# Nanobody side chains against a bacterial MGMT family protein

The target, a bacterial MGMT family protein: MYSLNLKRKGNCFEEVYKVVRNIPEGKVMTYGQISRILGISPRTVGWALHSNKDPVNVPCHRVVNKDGRIAPGYVFGGQGEQRMKLISEGIEFIDDCHVNKSFIVC

The starting nanobody: EVQLVESGGGLVQPGGSLRLSCAASGGTLSGSSMGWFRQAPGKEREFVAAIDWDDGETAYADSVKGRFTISADNSKNTAYLQMNSLKPEDTAVYYCAKWDFPEISDWGQGTLVTVSS

The predicted pose of the binder on its target:
């Protein structure tokens, strides 16, 4: 259902945060999954995650790429911090920077 | 890695306009995005606008939609932020950023914008 001028583009970052807030501890989502849920580009998802002002309540560390790769420049303490947060939540890694894909929510 | 240099900041009256520039050197922008953040004294840095270097997709913070326009000039390796209808609340140091999706790879040093009567 489409209207010519009624696309919801305002506050799409808050919609990203709502999705991320609901990622269970011990699971991850991909940028692409969030993109498909919200109908926005994966780049916009990335832009929103960098705008996150509340990393305690919006766990952006639980977002990885399609291959399970954690962010090289995770803004809240770097890649090592993202890795440590995920390990403390029970996530298993297959190498230094890729989570086991079994932890990606379906 | 690239070096990002902002320019165009200054003092302007409410309702005025400024155009910020962010020139990139030392690398390629293909496959990346460019954008602007701002930080007012005593506040957290906040997203302002972003543009994808290849396809021109844009996003804006709600507080600046309709007043600010981000653009890119690929021939000059430069992104621009046209800021119209400026308000005192827009006073901040404006930082240019480059994303190598999904992460920011480079920051500029910032340019001060002051909106005051």
């Amino acid at each position: 259902m489409y209207s010519l001028n009624l696309k919801r583009k305002g506050n799409c970052f808050e919609e990203v945060y709502k999705v991320v807030r609901n990622i269970p501890e011990g699971k991850v989502m991909t940028y692409g999954q969030i993109s498909r849920i919200l109908g926005i580009s994966p780049r916009t998802v990335g832009w929103a995650l960098h705008s996150n002002k509340d990393p305690v309540n919006v766990p952006c560390h639980r977002v990885v790429n399609k291959d399970g790769r954690i962010a090289p420049g995770y803004v809240f303490g770097g890649q090592g911090e993202q890795r440590m947060k995920l390990i403390s939540e029970g996530i298993e890694f297959i190498d230094d920077c890729h989570v086991n894909k079994s932890f990606i929510v379906c | 890695e690239v070096q990002l240099v902002e320019s165009g900041g200054g003092l302007v009256q409410p309702g005025g306009s400024l155009r910020l520039s962010c020139a990139a050197s030392g690398g390629t922008l293909s496959g990346s995005s460019m954008g602007w953040f701002r930080q007012a004294p005593g506040k957290e840095r906040e997203f302002v606008a972003a543009i994808d270097w290849d396809d021109g997709e844009t996003a804006y913070a709600d507080s600046v939609k309709g007043r600010f326009t981000i653009s890119a000039d690929n021939s000059k390796n430069t992104a621009y932020l046209q800021m119209n209808s400026l308000k005192p609340e827009d006073t901040a140091v404006y930082y240019c950023a480059k994303w190598d999706f999904p992460e920011i790879s480079d920051w500029g040093q910032g340019t001060l914008v002051t909106v005051s009567s």

The site included target helix residues Y31, P42, R43, W47 and H50, and a loop stretch from R69 to F76. Numbering runs sequentially along each chain, without an antibody scheme. Every structure and every verdict on binding came from computation, not measurement.

## Round 1: P102Q

P102Q made the nanobody less likely to bind, by the model. This CDR3 proline had rested against target Y31, with a backbone hydrogen bond to target H50. The variant had no reliable pose, perhaps because proline's rigid ring had shaped the loop.

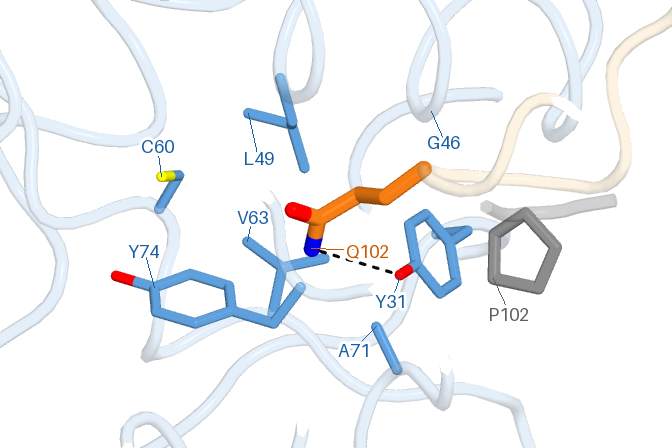
P102Q near target Y31 and A71, with the old side chain gray, the new one orange and target residues blue. Only one of the repeated predictions is pictured each time, with dashes for its possible hydrogen bonds; the text follows the consensus of the predictions, so the two can differ.

## Round 2: E103Q

With E103Q, the predicted chance of binding hardly moved. The CDR3 glutamate had hydrogen-bonded to target H50 and touched A71 and G73. In a shifted pose, glutamine bonded to target Y31 and the R69 backbone, while binder E57 lost its bonds to target S41 and T44. Gains and losses may have cancelled.

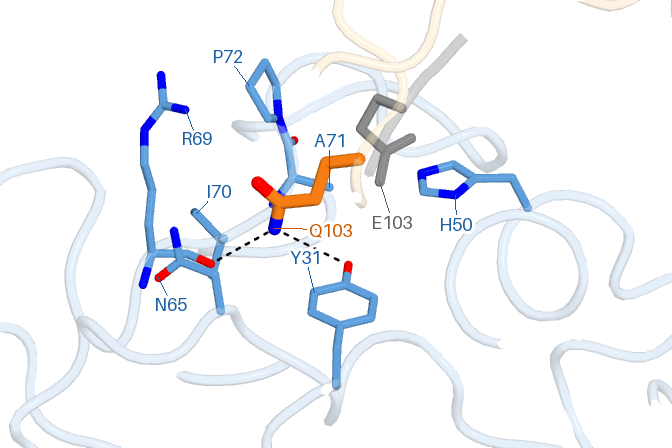
E103Q among target Y31, H50, R69 and A71.

## Round 3: D55Y

The model judged D55Y less likely to bind. The CDR2 aspartate had formed a salt bridge with target R43, which neutral tyrosine could not replace, and no dependable pose emerged.

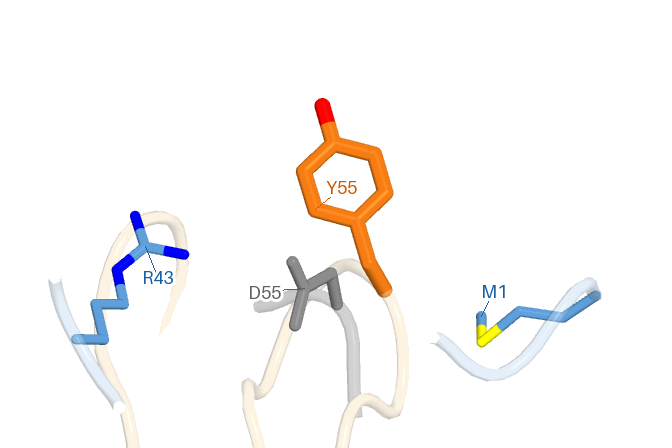
D55Y with target M1 and R43.

## Round 4: W99G

W99G was about as likely to bind as the current lead, by the model. The CDR3 tryptophan had lain against target W47 and H50, hydrogen-bonding to the latter. Glycine only grazed the target, but the pose shifted and CDR1 gained hydrogen bonds to target R43 and W47, possibly compensating.

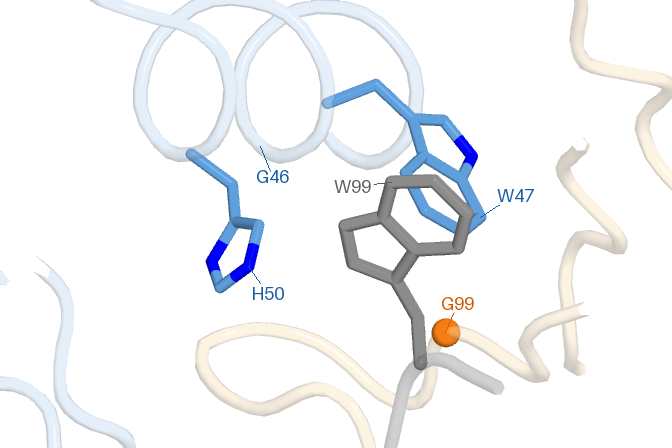
W99G beside target G46, W47 and H50.

## Round 5: D55K

D55K lowered the modelled likelihood of binding. Lysine put a positive charge where aspartate had paired with target R43. Repulsion was a plausible cause, though the pose was too uncertain to show it.

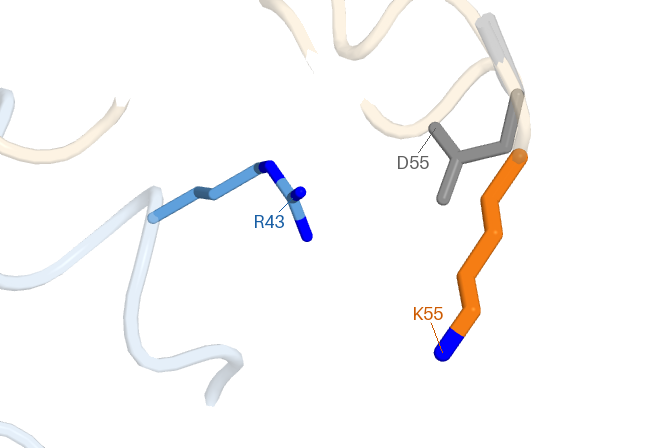
D55K beside target R43.

## Round 6: A50S/D55E

Together, A50S/D55E left the nanobody less likely to bind in the prediction, with no settled pose. In CDR2, serine added a polar group where alanine had touched target W47, and glutamate lengthened the acid that had met target R43. Either swap could have been responsible.

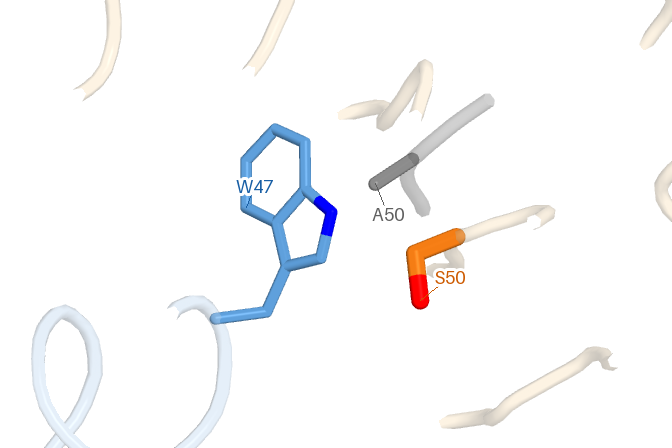
A50S beside target W47.

## Round 7: D52N/F101E

D52N/F101E was more likely to bind, by the model, and became the current lead. In CDR2, asparagine kept the aspartate's contact with target R43 but gave up its salt bridge. In CDR3, phenylalanine had covered target Y31, P42 and R43, whereas glutamate lay along R43 and formed a salt bridge with it.

In effect, a negative charge had moved between loops, perhaps to a better approach to the arginine. Binder F37 also gained contact with target H50, while binder E103 lost its bond there. This round could not credit either swap alone.

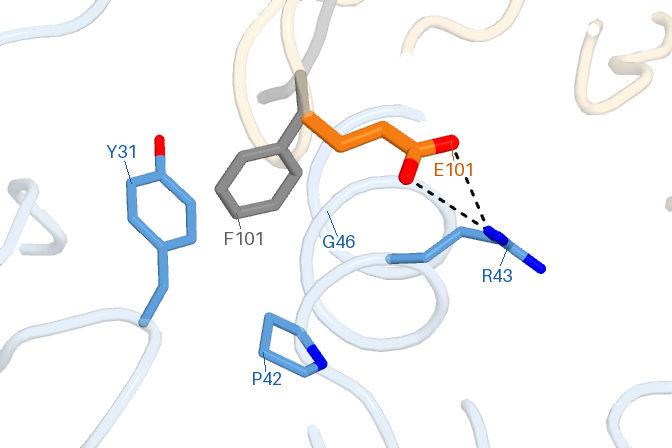
F101E near target Y31, P42 and R43.

## Round 8: N52D/W99R

Binding became less likely, by the model, with N52D/W99R. Aspartate restored the salt bridge from position 52 to target R43, and arginine traded tryptophan's hold on target H50 for a bond to the G46 backbone. The pose shifted, and binder D55 and E57 lost their bridges to target R43, which may have outweighed the gains.

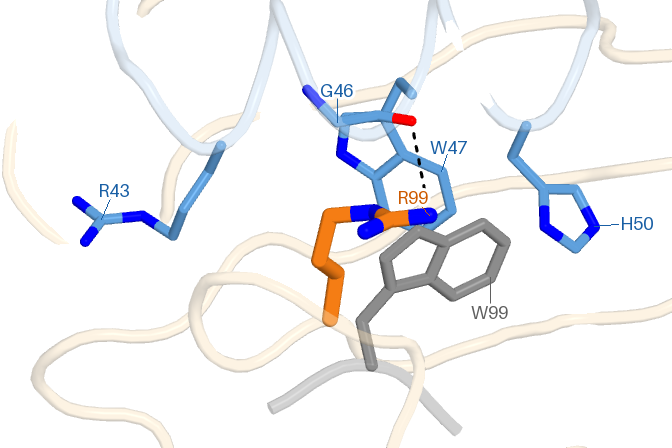
W99R among target R43, G46, W47 and H50.

## Round 9: P102D

The prediction for P102D was a lower chance of binding. Aspartate touched target Y31 and P42 just as proline had, but neighbouring binder E101 lost its contact and salt bridge with target R43. The cost seemed to fall next door.

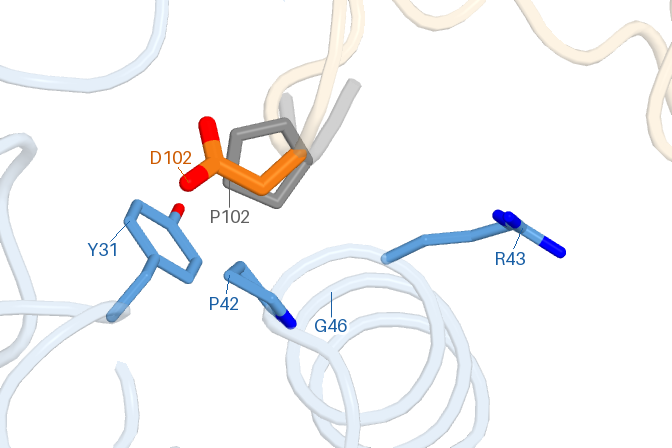
P102D near target Y31, P42 and R43.

## Round 10: W99R

On its own, W99R was far less likely to bind, by the model, and yielded no trustworthy pose. Tryptophan's ring had met target W47 and H50. A flexible cation may have suited that aromatic surface poorly, especially with target R43 nearby.

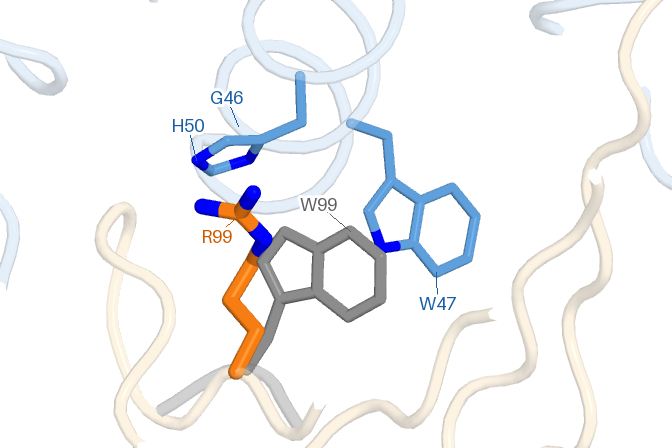
W99R laid onto the earlier design's pose, beside target W47 and H50.

## Round 11: W99Y

The model rated W99Y more likely to bind, and the swap joined the current lead. Like tryptophan, tyrosine sat against target W47 and H50 and hydrogen-bonded to H50. The smaller ring may have fitted more comfortably, but the unchanged contacts did not explain the gain.

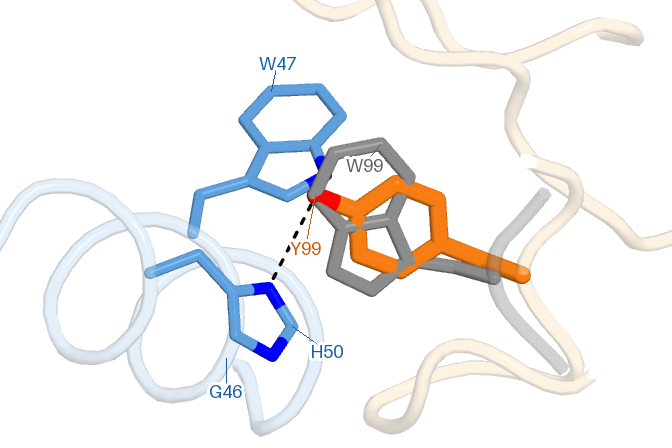
W99Y beside target G46, W47 and H50.

## Round 12: S33L

S33L sharply reduced the computed likelihood of binding. The small CDR1 serine had nestled against target W47. With leucine the model found no convincing pose, suggesting too little room for a branched side chain.

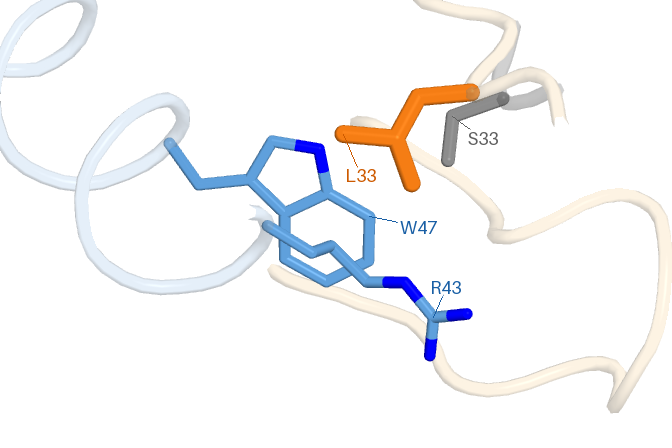
S33L laid onto the earlier design's pose, near target R43 and W47.

## Round 13: P102D

Repeated with Y99 in place, P102D was again less likely to bind, by the model. Aspartate kept proline's contacts and added a hydrogen bond to the target R43 backbone, while binder D100 gained a salt bridge to target R69. Yet binder E101 again let go of target R43, apparently a costlier loss.

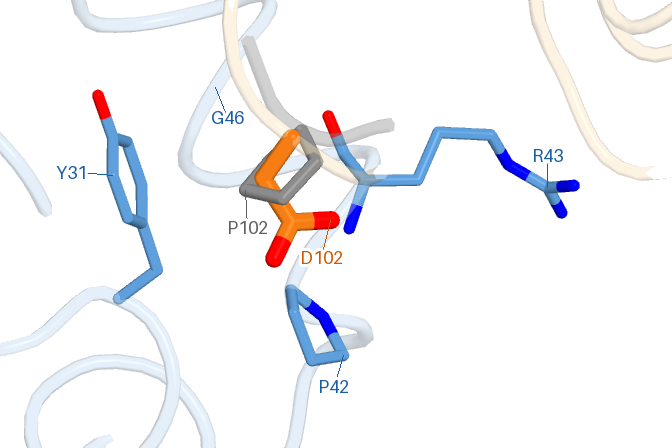
P102D with target Y31, P42, R43 and G46.

## Round 14: N52D

Reverting with N52D made predicted binding less likely. Aspartate added a salt bridge to target R43 and contact with W47, but binder E101 lost its own bridge. The acids seemed to compete for the arginine, which would make neutral asparagine useful alongside E101.

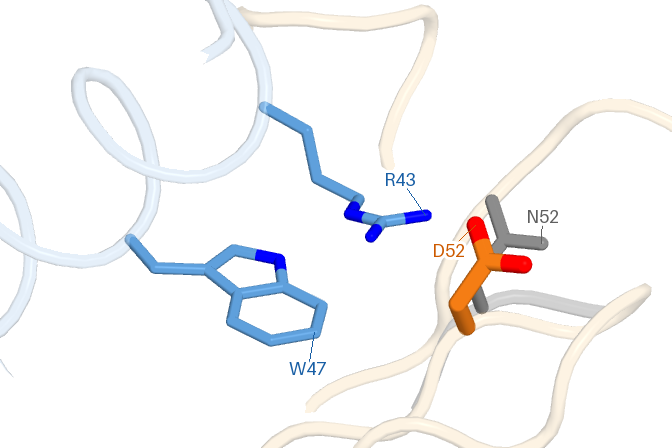
N52D beside target R43 and W47.

## Round 15: A50M/P102D

A50M/P102D came out much less likely to bind in the model, and adopted a different pose. Methionine reached target T44 as well as W47, while aspartate left target P42 for P72 and a salt bridge with R69. Extra bulk against target W47 may have displaced the nanobody, but A50M was never tried alone.

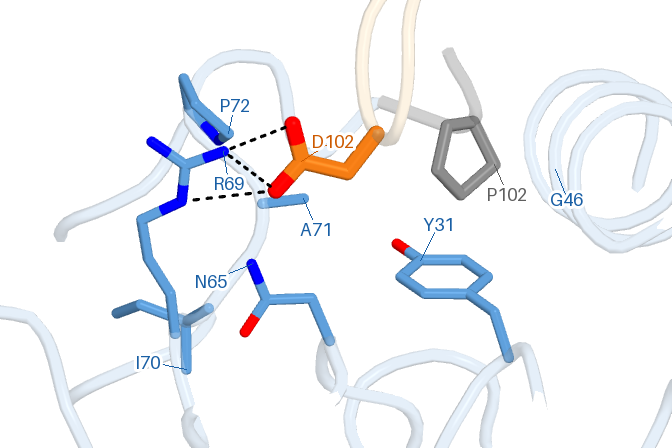
P102D near target Y31, R69, A71 and P72.

## Round 16: M34I

M34I left the nanobody about equally likely to bind, by the model. Neither side chain at this CDR1 position held steady contact with the target. Binder N52 gained a hydrogen bond to target R43, without evident benefit, and methionine stayed.

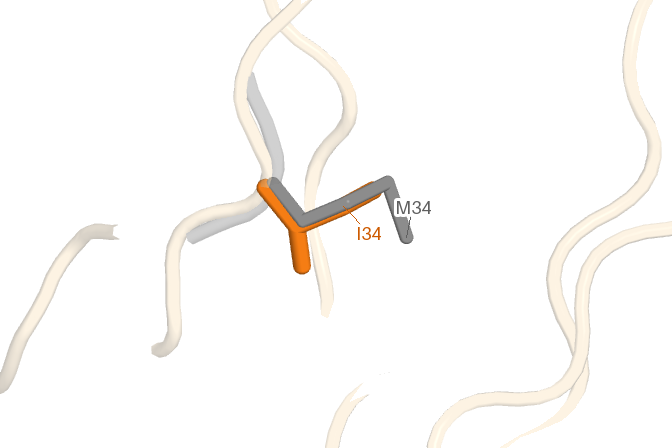
M34I, with no target residue close enough to draw.

## Round 17: I104V

The model saw little difference in the chance of binding with I104V. In CDR3, the shorter valine lost isoleucine's contact with target H50 but kept the backbone-to-backbone hydrogen bond with target G73. That bond needed no particular side chain, which may explain the tolerance. Isoleucine was retained.

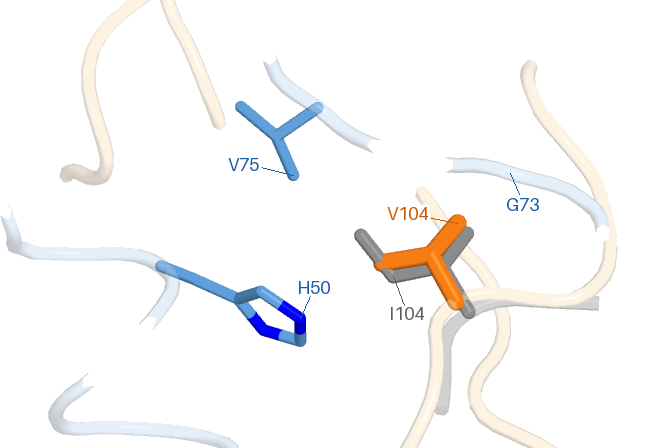
I104V near target H50, G73 and V75.

## Round 18: E103Q

This time E103Q made the nanobody more likely to bind, by the model, and was kept. Glutamate had touched target Y31 and P72 and formed a salt bridge with R69. Glutamine kept the packing, added target A71 and hydrogen-bonded to the R69 backbone instead. Its amide could donate a bond that a carboxylate could not. Unlike in round 2, there was no bond to target H50 to surrender, perhaps explaining the different outcome.

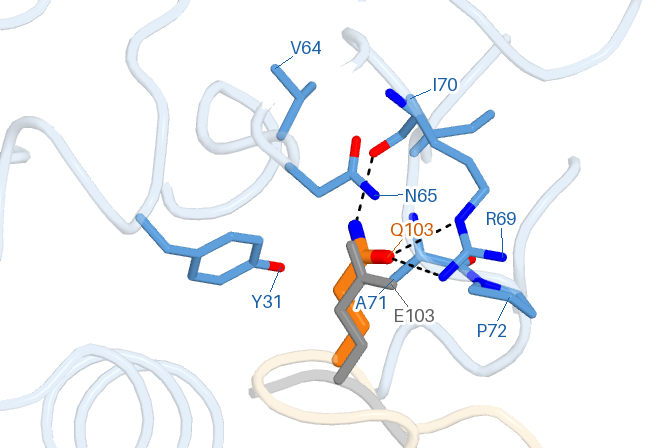
E103Q among target Y31, R69, A71 and P72.

## The final design

The best design carried D52N/W99Y/F101E/E103Q. It had a confidently predicted interface and was far more likely to bind than the start, by the model.

Its sequence: EVQLVESGGGLVQPGGSLRLSCAASGGTLSGSSMGWFRQAPGKEREFVAAINWDDGETAYADSVKGRFTISADNSKNTAYLQMNSLKPEDTAVYYCAKYDEPQISDWGQGTLVTVSS

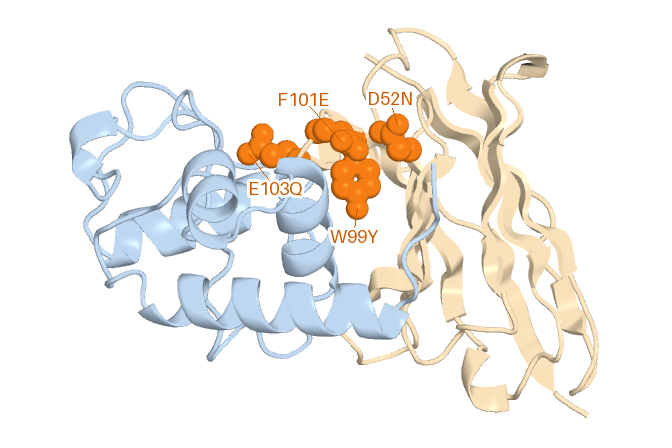
The whole final complex, with the target pale blue, the binder pale orange and side chains differing from the start as orange spheres.

## What this target wants

At target R43, the predictions favored acids at binder positions 55, 57 and 101, with neutral asparagine at 52. Placement appeared to matter more than total charge, since an extra acid at 52 or 102 could cost E101 its salt bridge.

Around target W47 and H50, they favored tyrosine at binder 99, with small residues retained at 33 and 50. Toward target Y31 and the loop from R69 onward, they favored proline at binder 102 and glutamine at 103. Isoleucine or valine served at binder 104, whose backbone paired with target G73, while framework F37 and W107 lay against target V75.

The predictions argued against leucine at binder 33, arginine at 99, tyrosine or lysine at 55, and glutamine or aspartate in place of P102.